Student: The target is an HTH hxlR-type domain-containing protein: MEKERCLRELALPLLGKWSIFIVLTLSEEEMYFAQLEREIGMISRKMLSQTLNDLIEIHIVYKKGESSTGQKTYYGLTPLGKSLLPHVYGLKNWMIANEEFLRKK

The starting minibinder is: SREERKRELIARLDVADSEAQELERRLDELEASGDPGSPDYQRERATILARLASARLSMVLAQAFFFN

Backbone model:
């Protein structure tokens, strides 16, 4: 009961409006904030920043570099974040493979 | 167009997100005042969690299908 609640609360950053878009966008390569904003599209800078910070807090995304040191800042998937990809694709692919049965009335 | 499909997706995500937020609020209220040993508490909690899971799964899938 308490363990389930803790896990559910930890999962919340993955379950937002933009969380999966961000994870999938970062699946191929690290990106600067402006690249992410452009690639995802129609997301506000505030929402992108908030979602990235939430994903960093649960160790799905990492942030590298600092503007204060002259280094460019970019984001990528941690090993944990990359481990999520097969599950997202797996559920999507399972739905595709079983579409005819799922549509049955 | 892709932009038009994205707007439709965002609208659907907003609706599902609002539903999830309301269910979270109901869950918080139940957990703050309920008796975990009560069968009624456990039944209502399970119902709320099932609806939350459904709303959130639909959001995840919608994002995954749109992305590619």
């Amino acid at each position: 009961m308490e363990k389930e609640r803790c896990l559910r609360e930890l999962a919340l950053p993955l379950l937002g409006k933009w969380s999966i878009f961000i994870v999938l966008t970062l699946s191929e390569e690290e990106m600067y904030f402006a690249q992410l904003e452009r690639e995802i599209g129609m997301i506000s800078r505030k929402m992108l920043s908030q979602t990235l910070n939430d994903l960093i807090e649960i160790h799905i995304v990492y942030k590298k570099g600092e503007s204060s040191t002259g280094q460019k800042t970019y984001y990528g998937l941690t090993p944990l974040g990359k481990s999520l990809l097969p599950h997202v694709y797996g559920l999507k692919n399972w739905m595709i493979a079983n579409e005819e049965f799922l549509r049955k009335k | 167009s892709r932009e038009e499909r994205k707007r439709e997706l965002i609208a659907r995500l907003d609706v599902a997100d609002s539903e999830a937020q309301e269910l979270e609020r109901r869950l918080d209220e139940l957990e703050a005042s309920g008796d975990p040993g009560s069968p009624d508490y456990q039944r209502e909690r399970a119902t709320i969690l099932a609806r939350l899971a459904s709303a959130r799964l639909s959001m995840v899938l919608a994002q995954a299908f749109f992305f590619n």

Tutor: All structures and outcomes here are computed predictions about the interface, not measurements.

Student: What do R56->Q and Q63->T do in the binder's second helix?

Tutor: The design ranks far better and becomes the running best. Binder position 56 still touches target L15. T63 gives up glutamine's hydrogen bonds to the backbone of target G16, K17, I20 and F21, but stays against I20 and F21. Binder E24 also gains a salt bridge to target R8. Compact threonine may suit the hydrophobic patch, though neither substitution can take sole credit.

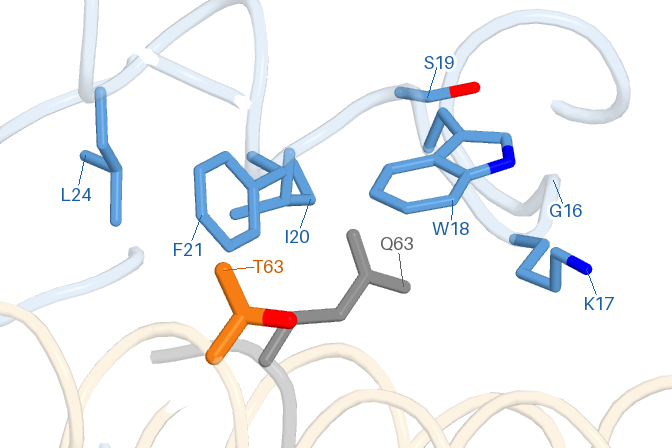
Q63->T near target G16, K17, I20 and F21, with the old side chain gray, the new one orange and target residues blue. Only one of the repeated predictions is pictured each time, with dashes for its possible hydrogen bonds; the discussion ignores those that don't recur across predictions.

Student: What about L9->K with E24->K in the first helix?

Tutor: That scores far below the running best. The binder cannot be placed reliably, so its new contacts are unknown. Plausibly, lysine is a poor replacement for leucine against target F21, and reversing the charge at 24 turns attraction to target R8 into repulsion.

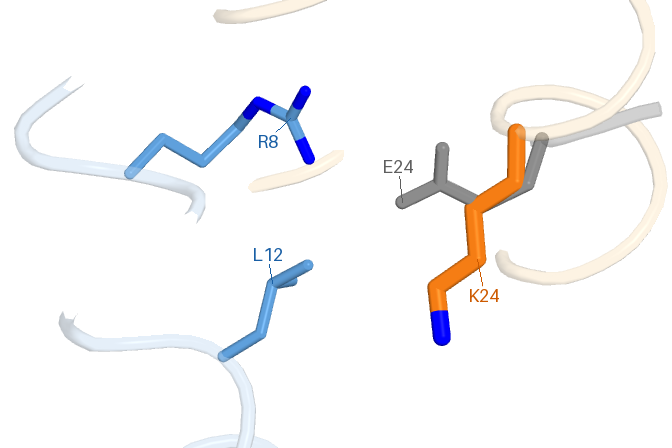
E24->K with target R8 and L12.

Student: And E24->Q with L27->M?

Tutor: The ranking hardly moves, so neither is kept. Binder Q24 only grazes target R8, and position 27 loses its faint contact with that arginine. The salt bridge appears dispensable.

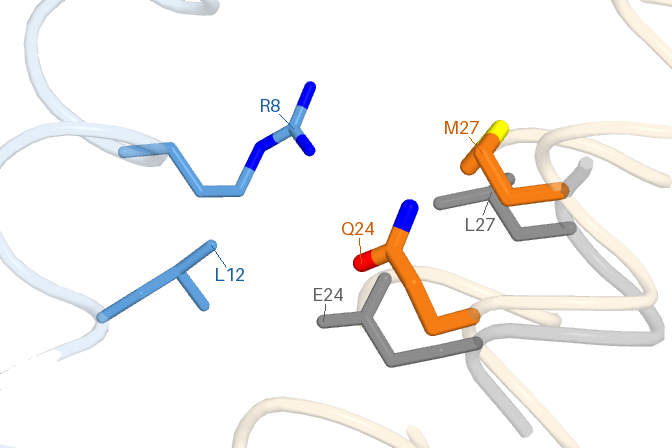
E24->Q and L27->M near target R8 and L12.

Student: How do L9->Y and L57->M fare?

Tutor: They are computed to be strongly unfavorable. Binder Y9 still meets target F21, and M57, on the second helix, still meets target L91. The contacts do not explain the drop, though tyrosine's bulk or methionine's flexibility might contribute.

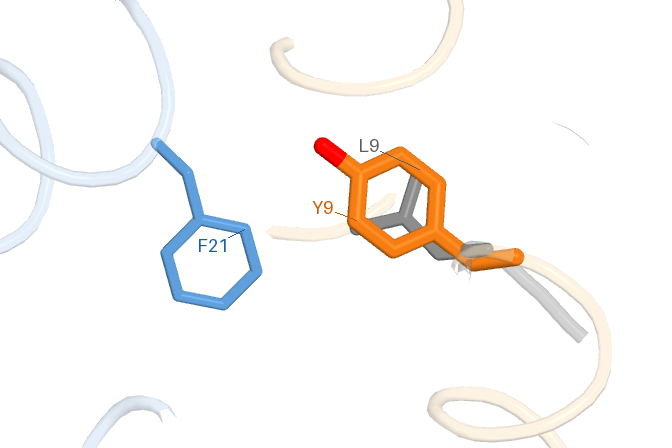
L9->Y beside target F21.

Student: What does T63->M do alone?

Tutor: It is predicted to destabilize the complex greatly. Methionine keeps threonine's contacts with target I20 and F21, but binder F66 loses its hold on F21. The longer side chain may crowd its neighbor a helical turn away, suggesting that this site has little spare room.

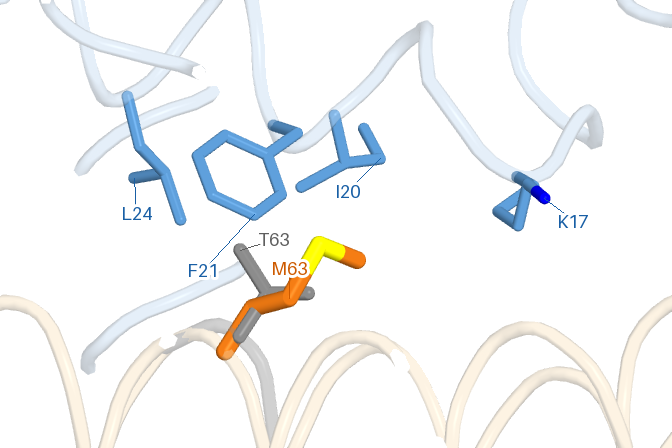
T63->M among target K17, I20, F21 and L24.

Student: Suppose the binder takes V60->Y and F67->W.

Tutor: That design ranks far worse. Binder position 60 trades target I20 for V88 and L91, hydrogen bonding to the V88 backbone. W67, near the end of the binder's second helix, retains target F21, L24 and T25. The larger rings may fit poorly despite the added bond, but their effects cannot be separated here.

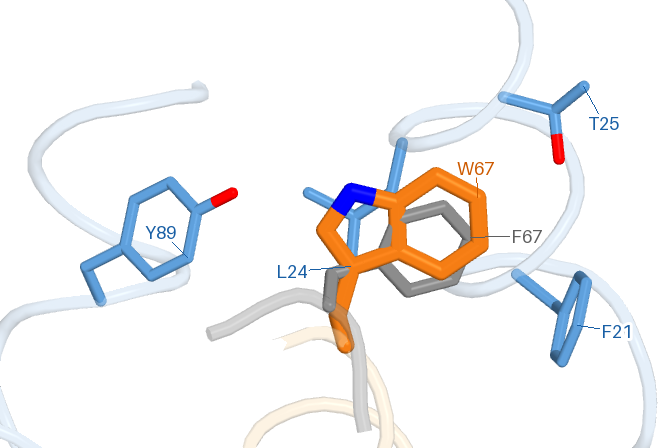
F67->W beside target F21, L24, T25 and Y89.

Student: How about F65->L with F67->Y?

Tutor: By the score, it is far inferior. Binder position 65 leaves target K92 and I96 for M95, and binder L57 loses target L91. Y67 keeps the same partners as phenylalanine. Losing the ring at 65 could be costly, as could bringing a hydroxyl onto a largely nonpolar surface at 67.

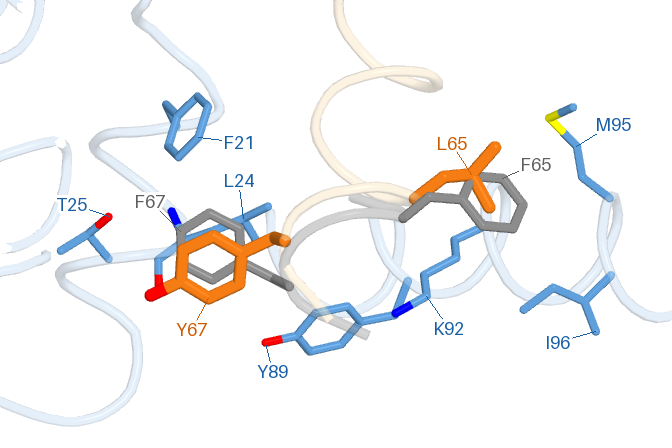
F67->Y and F65->L with target F21, L24, T25, K92, M95 and I96.

Student: What happens with Q21->E in the first helix?

Tutor: It scores about level with the running best and is not adopted. Neither side chain makes lasting contact with the target, which probably explains why the added charge matters so little.

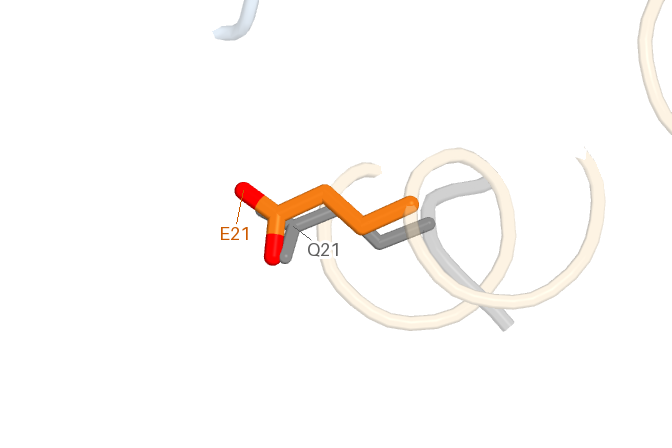
Q21->E, with no target residue near enough to be drawn.

Student: And T63->I together with F65->M?

Tutor: This pair ranks worse. Binder I63 remains against target I20 and F21, while M65 keeps target K92 but loses I96. Methionine may cover that surface less well than a flat ring, although isoleucine could share the blame.

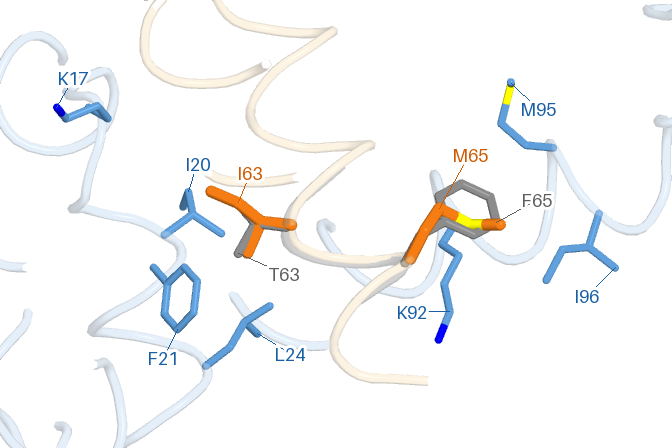
T63->I and F65->M near target I20, F21, K92 and I96.

Student: What if F65->M comes with A20->K instead?

Tutor: The design again scores below the running best. Binder K20 brushes target L15, where alanine has no stable contact, and M65 again loses target I96. The repeated loss points toward a preference for phenylalanine at 65, though no design changes it alone.

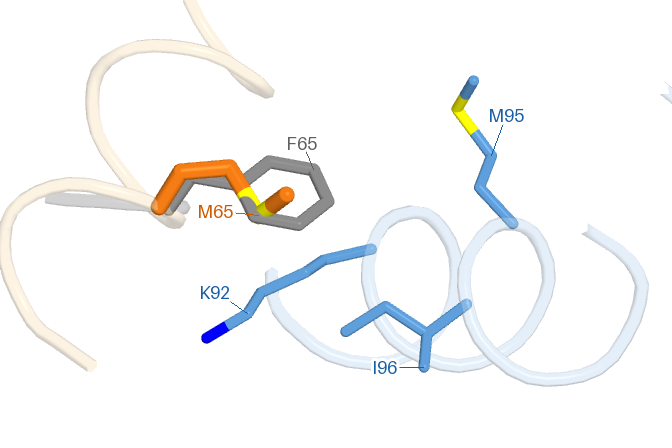
F65->M beside target K92, M95 and I96.

Student: What does N68->Q do at the binder's tip?

Tutor: It is computed to be roughly neutral, so N68 stays. A backbone hydrogen bond with target K92 gives way to contact with target Y89, and binder E24 loses its salt bridge. These changes may be minor or may offset each other.

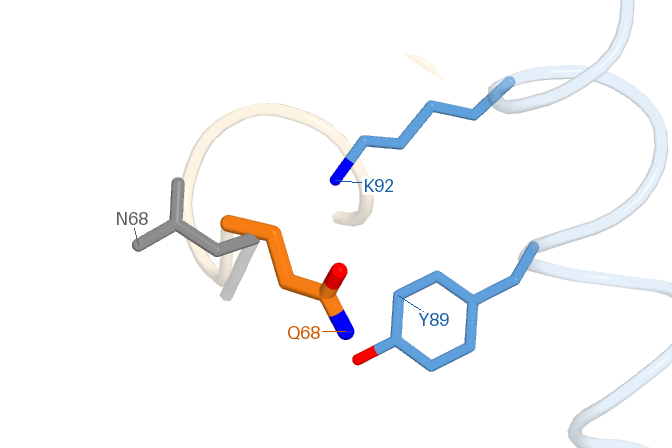
N68->Q near target Y89 and K92.

Student: And L57->I?

Tutor: It ranks about the same and is not carried forward. Leucine rests against target L91, whereas isoleucine, which branches nearer the backbone, scarcely reaches it. Binder E24 again parts from target R8. Some loosening at these sites seems tolerable.

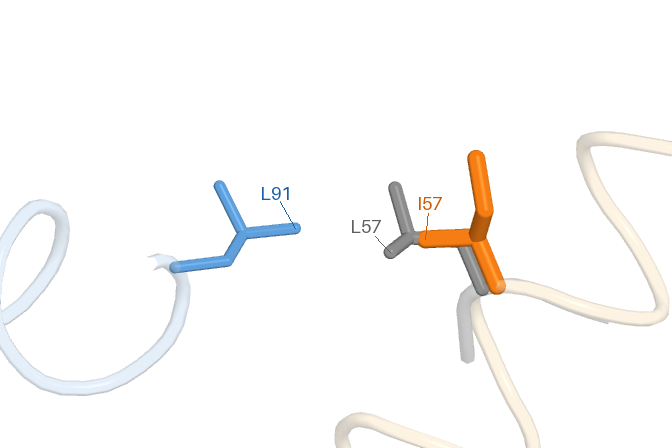
L57->I beside target L91.

Student: How does V60->M compare?

Tutor: The score is essentially unchanged, and valine stays. Methionine preserves the contact with target I20 and extends to target V88. There seems to be room for a flexible nonpolar chain, but the extra reach brings no predicted benefit.

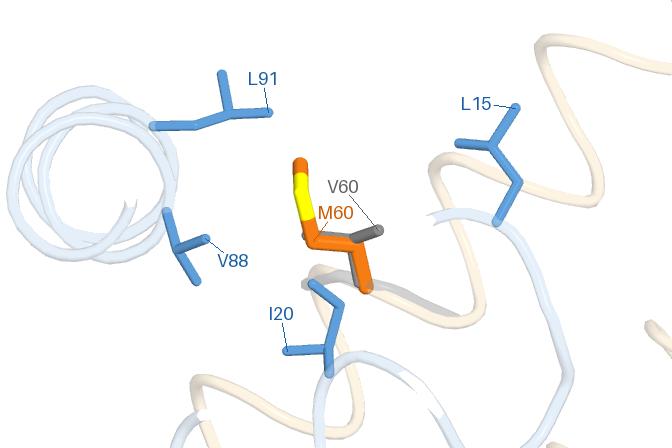
V60->M among target L15, I20, V88 and L91.

Student: What about F67->W with N68->H?

Tutor: Together they are computed to be unfavorable. Binder W67 still lies against target F21, L24 and T25, while H68 exchanges the backbone bond with target K92 for contact with Y89. That exchange is harmless with Q68, so suspicion falls on tryptophan's bulk, without clearing histidine.

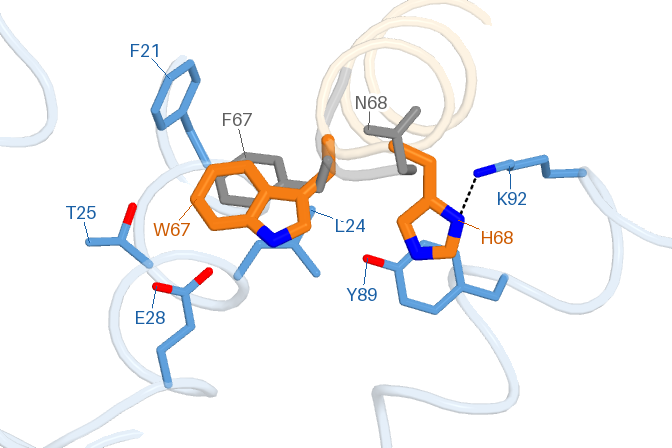
F67->W and N68->H with target F21, L24, T25, Y89 and K92.

Student: What does I10->A do in the first helix?

Tutor: It ranks better and joins the running best. Alanine touches target W18 and M42, just as isoleucine does. Binder R2 gains a salt bridge with target E39, binder L13 reaches target W18, and binder F67 reaches target Y89, while binder E24 loses its bridge. The smaller side chain may let the helix settle more snugly against the target.

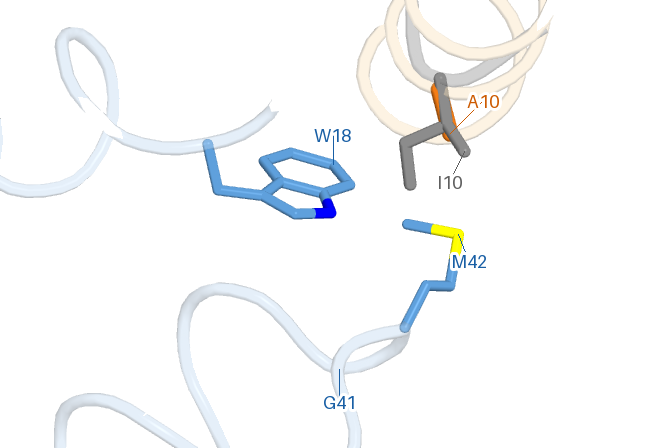
I10->A near target W18, G41 and M42.

Student: On that design, what do L61->F and F67->L do?

Tutor: They score far below it. Binder F61 keeps target L91 and M95. L67 retains target L24 and makes a backbone hydrogen bond with K92, but loses F21, T25 and Y89. Farther away, binder E24 regains its bridge, while binder R45 loses its bridge to target E4 and binder L49 leaves target R8. Either the missing ring at 67 or the added bulk at 61 could unseat the second helix.

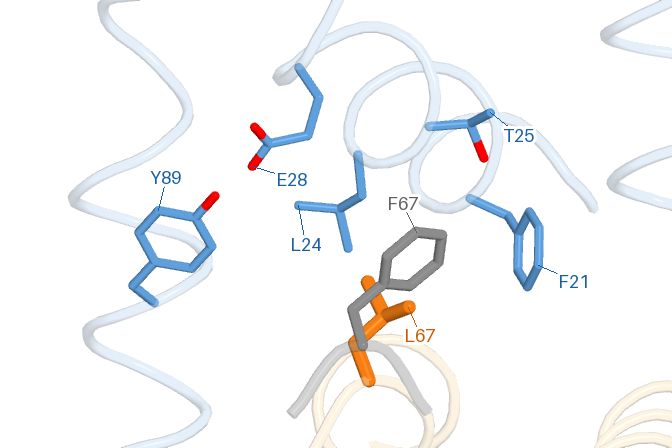
F67->L beside target F21, L24, T25 and Y89.

Student: Which design is best overall?

Tutor: The one carrying I10->A, R56->Q and Q63->T, which ranks far better than the start and has a confidently predicted interface: SREERKRELAARLDVADSEAQELERRLDELEASGDPGSPDYQRERATILARLASAQLSMVLATAFFFN

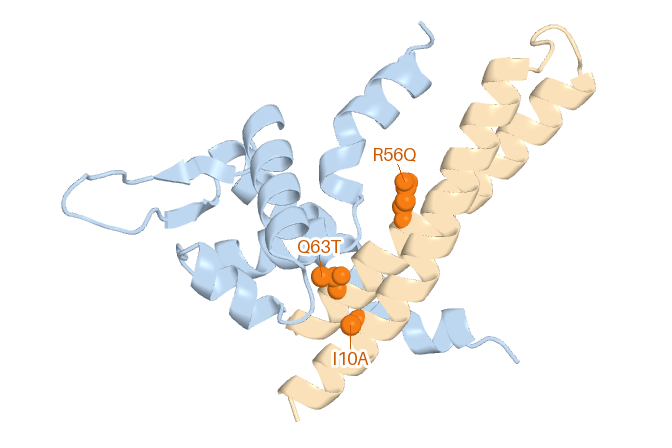
The whole final complex, with the target pale blue, the binder pale orange and side chains that differ from the start as orange spheres.

Student: So what does this target want from a binder?

Tutor: The predictions favor a hydrophobic face with carefully sized side chains. They prefer small alanine at binder position 10 against target W18 and M42, and compact threonine at 63 against target I20 and F21. Phenylalanine appears to suit 65, against target K92 and I96, and 67, across target F21, L24, T25 and Y89, though that evidence comes from paired substitutions.

Around these, binder L9 and F66 also cover target F21, binder L57 and L61 meet target L91, and binder Q56 meets target L15. Binder R2, D14, E31 and R45 form modelled salt bridges with target E39, K17, R5 and E4, respectively.

The predictions argue against methionine at 63 and, less directly, against lysines at 9 and 24 together or replacing the phenylalanines at 65 and 67. Here they seem to reward a good fit more than extra bulk or hydrogen bonds.